Mutational analysis of a minibinder designed against a class I methyltransferase

The target was a class I SAM-dependent methyltransferase from Actinomycetes, possibly a single domain of the full protein.

Target sequence: DLDRVHALDERYDVVMLTAVWMHLDQAQRERAMARVAPLVRPGGLIALSLRHGPVPAGRRMFDVTAAETRALARRHGLETILESQGVSLLGGPAVWWDRLAFRSQR

Starting minibinder sequence: MFLILKVKLDGIESKDKSEAIEELVEKIIEVLKKIKNKKLKEELYEEAVILIEALGIANGGEDVSPYIKKVKEAFQ

In silico complex, binder last:
């Protein structure tokens, strides 16, 4: 029964998390990473970004550090293979992004 | 209002990953064109940049700037 084995070990080659991370508190981020990390196959990639800068009025966002995110990912079998930064194209020079790519070690 | 993109890519494990990178870029562009929320769209663009760069490194250091340009144009 190859489908059952396939479902447990190899799922997707790439997973991207968009507009999720900044709205989760620390405990929620731990649970989310635990659920997301198994979705990617061994050697597969996960990408996410972290927004830094002023928080828009009336919005609840957490300013999550790249260091915390790398450490959390490592606890879930994800090695950081690339990190870069970019100034926001929409938010002006005070808003910038940390970009993170992880590779599954499972 | 969030997005979790889960992708399977043909050729991602081969030595030449060019087709897999092209397929990913096309999928990202398709999603970008459907997104109306500008903040969601920008975050997807930022994630696309790092992902495409990582794949270029994995593909023998392939110059991925043409792909990033296409994704940026679809974002804007």
């Amino acid at each position: 029964d190859l489908d059952r084995v396939h479902a447990l070990d190899e799922r997707y080659d790439v997973v991207m998390l968009t507009a999720v991370w900044m709205h989760l508190d620390q405990a929620q981020r731990e649970r989310a990473m635990a659920r997301v990390a198994p979705l990617v196959r061994p050697g597969g990639l996960i990408a996410l970004s972290l927004r830094h800068g002023p928080v828009p009025a009336g919005r609840r966002m957490f300013d999550v550090t790249a260091a915390e995110t790398r450490a959390l990912a490592r606890r879930h079998g994800l090695e950081t293979i690339l990190e870069s930064q970019g100034v926001s194209l929409l938010g002006g020079p005070a808003v910038w992004w940390d970009r993170l790519a992880f590779r599954s070690q499972r | 209002m969030f997005l979790i993109l889960k992708v399977k890519l043909d050729g991602i494990e081969s030595k030449d990953k060019s087709e897999a990178i092209e397929e990913l870029v096309e999928k990202i562009i398709e999603v970008l064109k459907k997104i109306k929320n500008k903040k969601l769209k920008e975050e997807l663009y930022e994630e696309a940049v790092i992902l495409i760069e990582a794949l270029g490194i994995a593909n023998g250091g392939e110059d991925v700037s043409p792909y990033i340009k296409k994704v940026k144009e679809a974002f804007q």

All structures were modeled, and every effect on binding is a prediction drawn from those models rather than a measurement.

The first mutant, carrying Leu3Phe and Leu5Ile in the binder's first strand, scored far below the starting design, which served as the baseline. Both positions kept their backbone hydrogen bonds, to target Thr18 and Met16 respectively, and Phe3 added packing against Thr18. However, binder Ile28 lost contact with Met16, and binder Glu47 lost a hydrogen bond to target Ser49. The altered side chains may have disturbed how the binder sat around the paired strands.

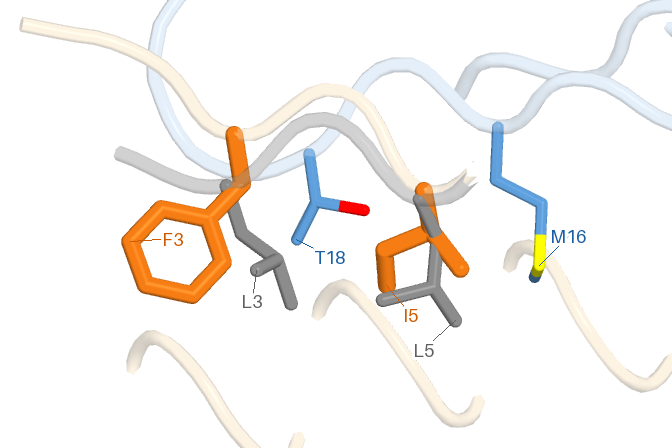
Leu3Phe and Leu5Ile beside target Met16 and Thr18, with old side chains in gray, new ones in orange and target residues in blue. Throughout, dashed lines are the polar contacts of just the one model drawn; the text follows the consensus of the predictions, so the two can differ.

With Lys8Glu and Gln76Trp, computed binding went down sharply. Lys8, in the loop after the binder's strand, had packed against target Tyr12, whereas Glu8 formed a salt bridge with target Arg41. At the C-terminus, Trp76 packed against target Leu89 and Leu90, where glutamine had only grazed Leu89. These gains evidently did not offset the losses, which included the Tyr12 contact and binder Glu13's own salt bridge to Arg41.

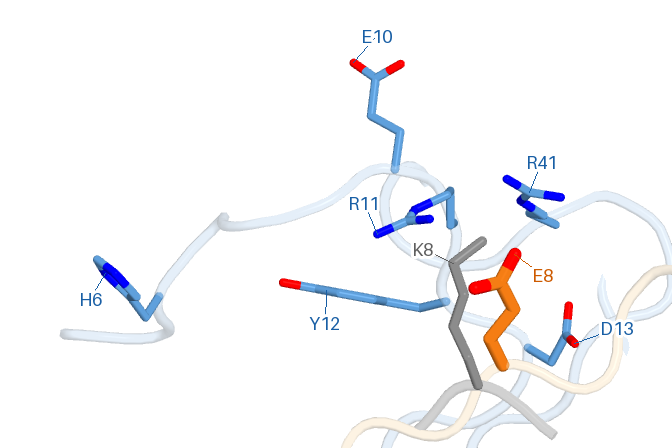
Lys8Glu with nearby target residues, including Tyr12, Asp13 and Arg41.

The Leu9Tyr and Glu53Ala mutant underperformed the baseline in silico. Tyr9 kept the loop's backbone hydrogen bond to target Asp13 and added packing against Asp13 and Arg41, while position 53, in the binder's second helix, remained peripheral. Nearby, binder Val7 lost its backbone bond to Asp13 and Lys8 left target Tyr12, suggesting that the ring was accommodated at its neighbors' expense.

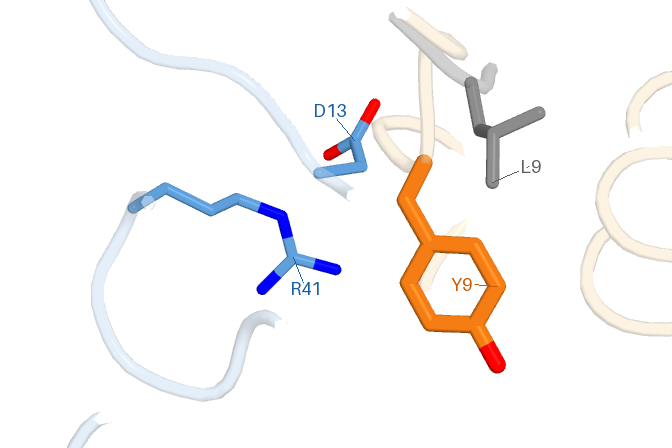
Leu9Tyr near target Asp13 and Arg41, with the old binder superimposed on the new pose.

Glu46Asn and Leu51Val, both in the second helix, were together superior by the score, and this mutant became the baseline. Asn46 replaced a salt bridge to target Arg99 with a hydrogen bond and still packed against Arg99 and Trp97. The smaller Val51 retained leucine's contacts with target Val14, Met16 and Leu45. Shorter side chains may have let the helix settle more comfortably on the target's sheet, although neither mutation was tested alone.

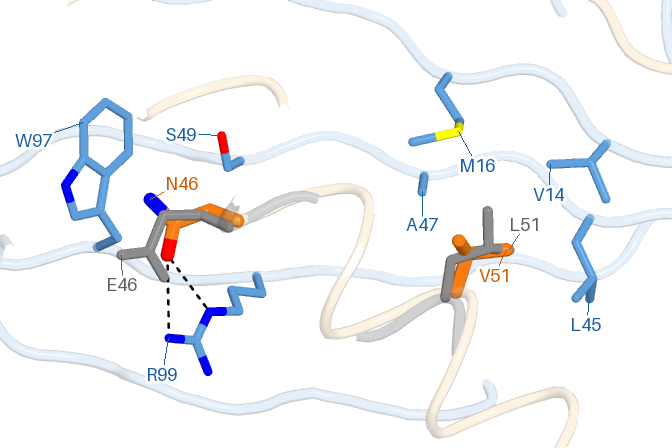
Glu46Asn and Leu51Val among target residues including Val14, Met16, Leu45, Trp97 and Arg99.

A mutant combining Glu47Phe and Ile57Met scored far below this new baseline. Glu47, midway along the helix, had hydrogen-bonded to target Thr18 and Ser49. Phe47 gave up those bonds and packed against target Met16, Leu17, Thr18, Ala47 and Leu48, while Met57 touched target Leu82 as isoleucine had. Binder Ile4, Lys6 and Ile12 all lost contacts, so the rigid ring may have crowded the strand and its loop.

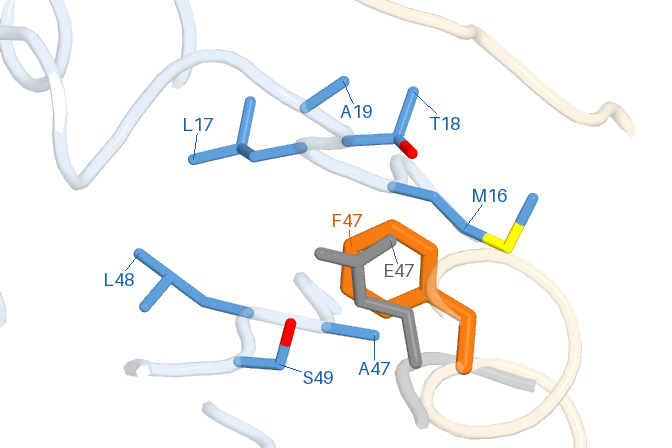
Glu47Phe with target Met16, Leu17, Thr18, Ala19, Ala47, Leu48 and Ser49.

Computed binding also went down steeply with Leu9Gln and Glu53Leu. Gln9 lost the backbone hydrogen bond to target Asp13 and found no stable replacement, and Leu53 only brushed target Leu82. The strand pairing slipped by two residues, with binder Leu3 bonding to target Met16 instead of Thr18. This suggested that the loop around position 9 helped hold the strand in register.

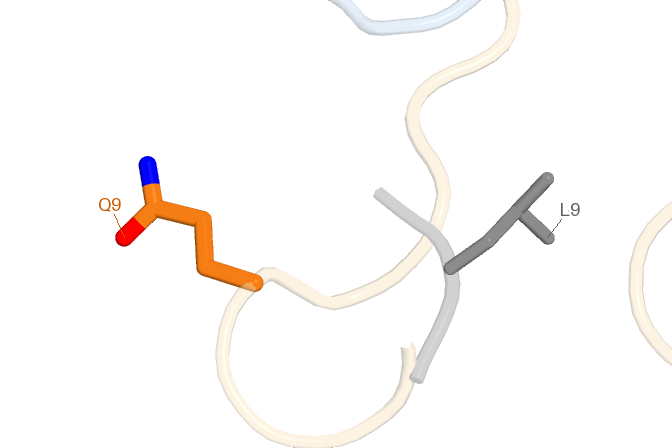
Leu9Gln, with the old binder superimposed on the new pose and no target residue close enough to be drawn.

The single mutation Lys8Asn was far inferior by the score. In the baseline, Lys8 packed against target Tyr12 and hydrogen-bonded to the backbone of target Asp9. Asn8 did neither and merely grazed target Asp13, and binder Lys6 lost its contact with target Val15. Together with the glutamate variant, this suggested that the position benefited from lysine's reach and positive charge beside an acidic target loop.

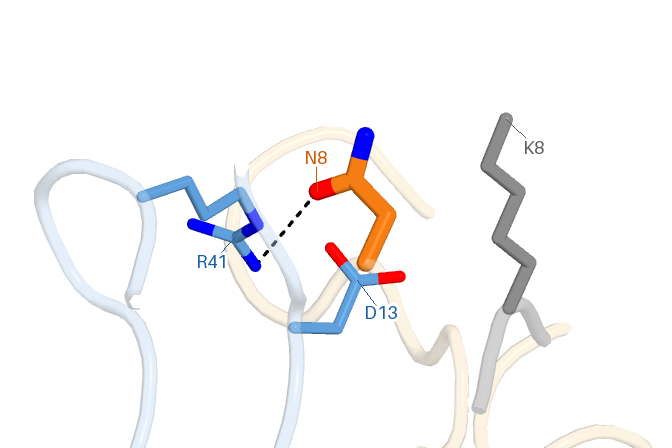
Lys8Asn near target Asp13 and Arg41, with the old binder superimposed on the new pose.

The Glu47Leu mutant outperformed the baseline in silico and replaced it. Leucine gave up the hydrogen bonds to target Thr18 and Ser49 and packed against target Met16, Ala47, Leu48 and Arg99. Binder Ile4 also gained contact with target Val20, and Leu9 packed against target Asp13. Burying a carboxylate is costly even when it finds hydrogen bonds, and leucine probably removed that cost without the bulk of phenylalanine.

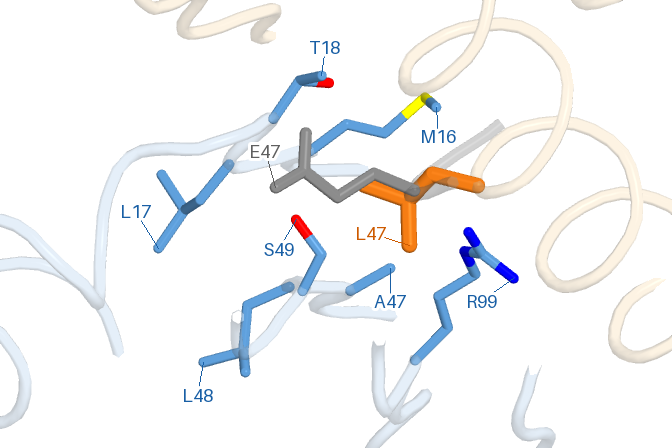
Glu47Leu among target residues including Met16, Thr18, Ala47, Leu48, Ser49 and Arg99.

With Leu40Val and Asn46Thr, the design scored below the new baseline. Leu40, early in the second helix, had packed against target Thr18, which valine hardly reached. Thr46 kept the packing against target Arg99 and added a hydrogen bond, but binder Glu13 lost its salt bridge to target Arg41. Both new residues are beta-branched and tend to suit helices poorly, which may have contributed.

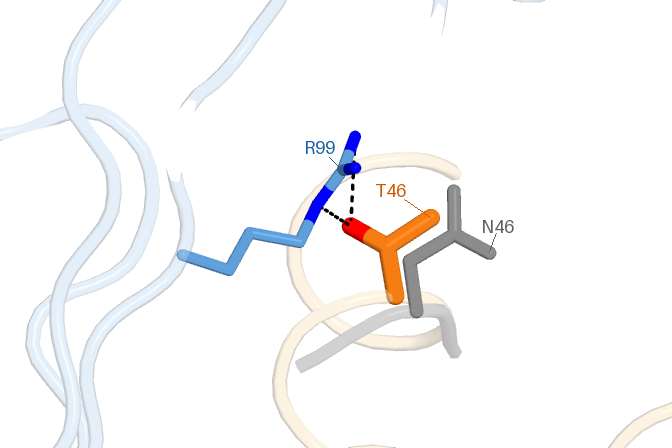
Asn46Thr beside target Arg99.

The Leu3Val and Ala54Val mutant was markedly inferior by the score. Leu3 had paired with the backbone of target Thr18, and Ala54, in the second helix, had sat just at the reach of target Leu45, Ile81 and Leu82. The mutant could not be placed reliably on the target, so its contacts offered no explanation and the effect could not be assigned to either mutation.

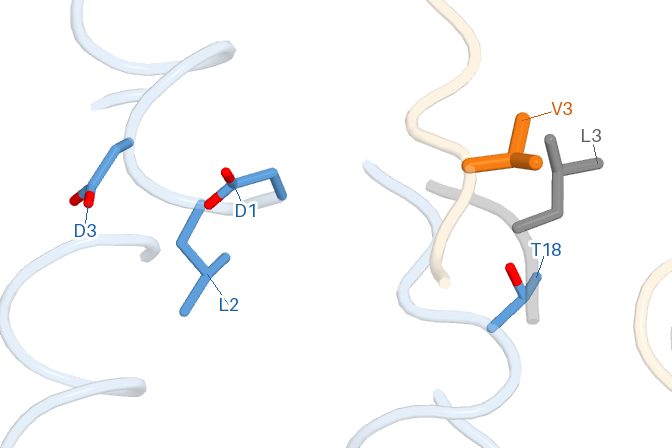
Leu3Val with target Asp1, Leu2, Asp3 and Thr18.

Leu40Asp with Ile50Leu left computed binding essentially unchanged, and the baseline was retained. Asp40 lost the contact with target Thr18. Leu50 kept isoleucine's packing against target Leu82 and Arg99 and extended it to Glu83, Leu100 and Ala101. Either the two effects canceled or both were small.

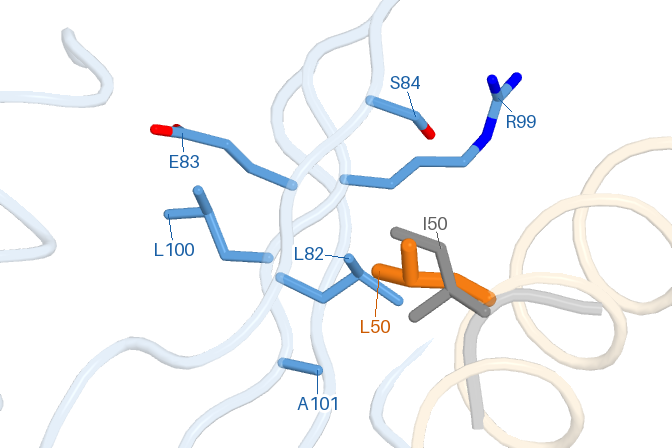
Ile50Leu with target Leu82, Glu83, Ser84, Arg99, Leu100 and Ala101.

The mutant with Asn46Asp and Leu47Tyr underperformed by a wide margin in silico. Both original side chains had packed against target Arg99, and Leu47 had also occupied the site beside target Met16, Ala47 and Leu48. No dependable binding mode emerged for the mutant. Crowding by an aromatic ring would be consistent with the phenylalanine result, but the aspartate could also have contributed.

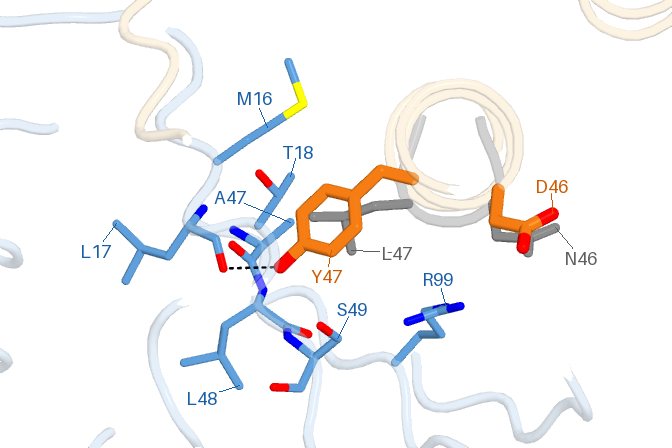
Asn46Asp and Leu47Tyr among target residues including Met16, Ala47, Leu48 and Arg99.

Leu9Glu alone scored below the baseline. Leucine had packed against target Asp13 and bonded to it through the backbone, whereas glutamate made no lasting contact. The binder shifted and its strand again slipped, with Met1 pairing with target Thr18 and Leu3 with target Met16. Repulsion from Asp13 was possible, but neutral glutamine had accompanied a similar slip, making the loss of a nonpolar side chain the more general explanation.

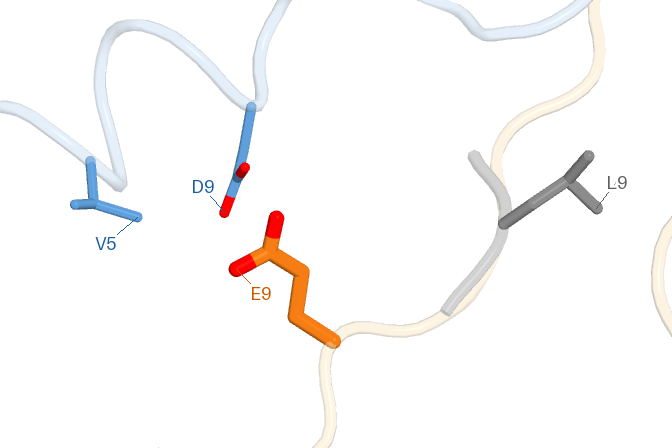
Leu9Glu near target Val5 and Asp9, with the old binder superimposed on the new pose.

Computed binding went down when Leu9Tyr was paired with Glu13Gln. Tyr9 preserved both the hydrogen bond and the packing with target Asp13, but Gln13, in the same binder loop, lost the salt bridge and packing with target Arg41. Binder Lys8 also left target Tyr12, as it had in the earlier tyrosine mutant. Tyrosine thus appeared to hold its own place while unsettling the loop, though the lost charge may also have mattered.

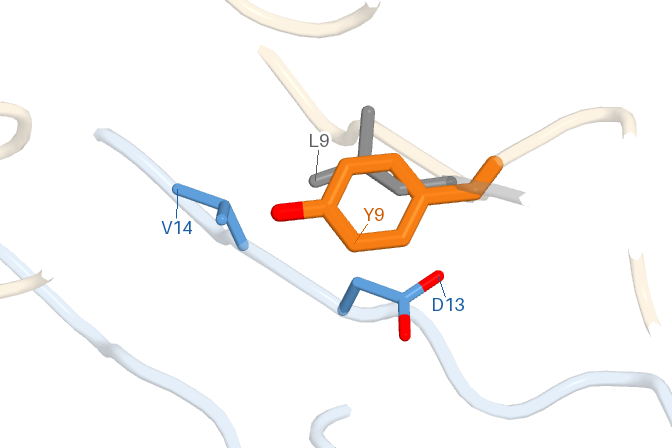
Leu9Tyr beside target Asp13 and Val14.

The combination of Leu9Asp and Lys39Glu was far inferior by the score. Glu39, at the start of the second helix, packed against target Leu90 as lysine had. Asp9 lost hold of target Asp13, and the binder shifted so that Met1 replaced Leu3 opposite target Thr18. The resemblance to Leu9Glu implicated position 9, although the charge reversal at 39 may have added to the decline.

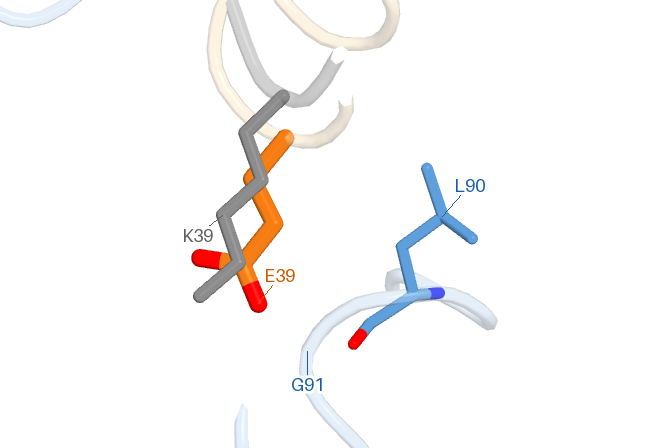
Lys39Glu beside target Leu90 and Gly91.

The strand mutations Lys6His and Val7Trp together scored far below the baseline. His6 kept lysine's contact with target Tyr12 but not with Val15. Trp7 retained the backbone bonds to target Asp13 and Val14 and reached target Met16, while binder Leu5 lost its packing against Met16 and Val51 lost target Val14. The large indole seemed to displace existing contacts.

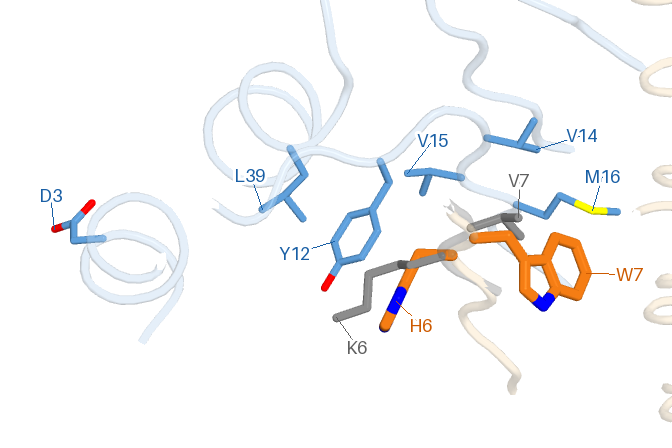
Lys6His and Val7Trp among target residues including Tyr12, Val14, Val15 and Met16.

With Ala54Val alone, computed binding went down sharply. Valine packed against target Leu45, Ile81 and Leu82, which alanine had only skimmed, but the binder moved, its Leu55 left Leu45, and its Ile4 and Lys6 lost contacts. The space apparently could not take two more methyl groups without displacing the helix. This mutation may therefore also have accounted for much of the decline seen when it was paired with Leu3Val.

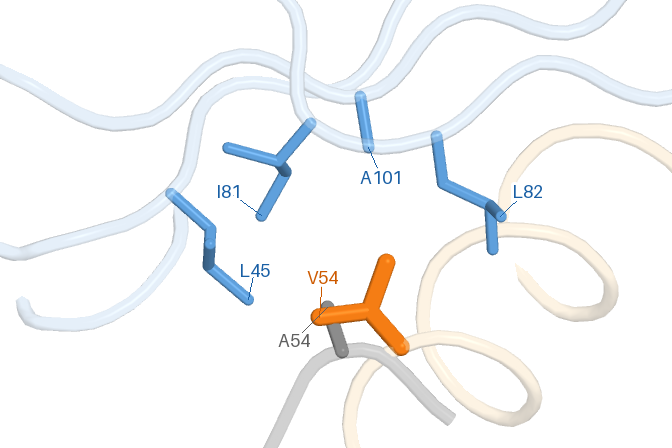
Ala54Val with target Leu45, Ile81, Leu82 and Ala101.

The Leu44Trp and Leu47Met mutant underperformed substantially in silico. Leu44, one helical turn from position 47, had lain loosely near target Met16 and Thr18, and Trp44 packed against Thr18. Met47 added target Leu17 and Thr18 to leucine's contacts but lost Arg99, closely resembling Phe47. Binder Ile4, Lys6 and Ile12 again lost contacts, suggesting that one or both side chains crowded the strand.

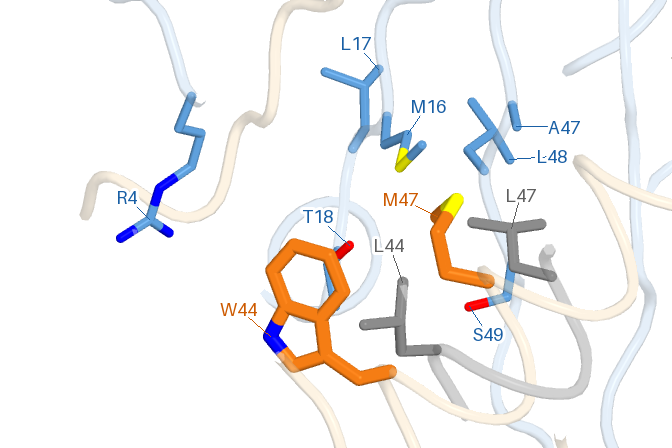
Leu44Trp and Leu47Met among target residues including Met16, Leu17, Thr18, Ala47 and Leu48.

The Val7Leu and Leu44Phe mutant scored above the baseline and was carried forward. Leu7 kept the backbone bonds to target Asp13 and Val14 and added side-chain packing against Val14. Phe44 packed against target Met16, which leucine had scarcely reached. Binder Glu42 gained hydrogen bonds to the backbone of target Leu89 and Leu90, while Glu13 lost its salt bridge to target Arg41. Moderate enlargement may have filled gaps for which tryptophan was too large, although the two contributions were not separated.

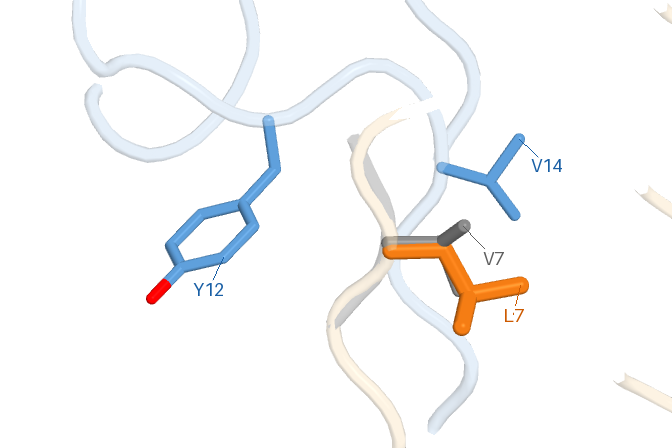
Val7Leu beside target Tyr12 and Val14.

This mutant was the best design overall. It carried Val7Leu, Leu44Phe, Glu46Asn, Glu47Leu and Leu51Val, scored far above the starting design and had a confidently predicted interface.

Final minibinder sequence: MFLILKLKLDGIESKDKSEAIEELVEKIIEVLKKIKNKKLKEEFYNLAVIVIEALGIANGGEDVSPYIKKVKEAFQ

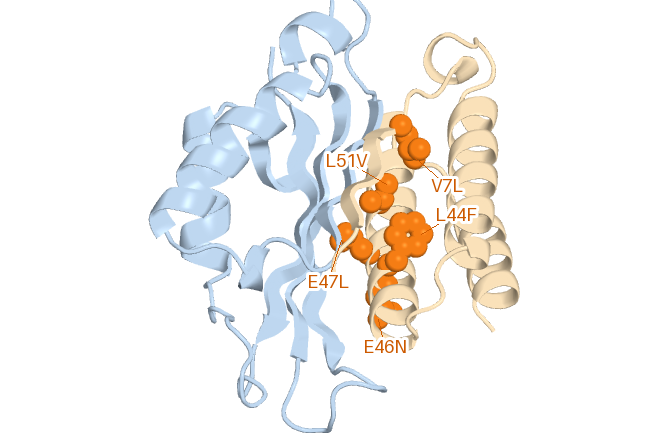
The final complex, with the target in pale blue, the binder in pale orange and side chains that differ from the start as orange spheres.

Overall, the predictions favored a binder that extended the target's sheet in a fixed register, with binder residues 3, 5 and 7 pairing with target Thr18, Met16, and Val14 and Asp13, respectively. In the adjoining loop, they favored a long, positive lysine at 8 against target Tyr12 and leucine at 9 against target Asp13. Glutamine or acidic residues at 9 accompanied a slipped strand, and tyrosine offered no advantage.

Around target Val14, Met16, Leu45 and Ala47, the models preferred closely fitted nonpolar side chains. The clearest case was leucine in place of glutamate at binder position 47. Leucine at 7, phenylalanine at 44 and valine at 51 were favored within double mutants, as was asparagine at 46 beside target Arg99. Position 50 accepted isoleucine or leucine against target Leu82, and position 54 favored the small alanine. Binder Glu42 and Glu43 supplied polar contacts in the final model, to the backbone of target Leu89 and Leu90 and to target Ser49 and Arg99, but were not varied.

The predictions argued against valine at 54 and, with less certainty because other mutations accompanied them, against tryptophan at 7 or 44 and aromatic residues or methionine at 47. Added contacts improved predicted binding only when the strand pairing and the surrounding packing were largely preserved.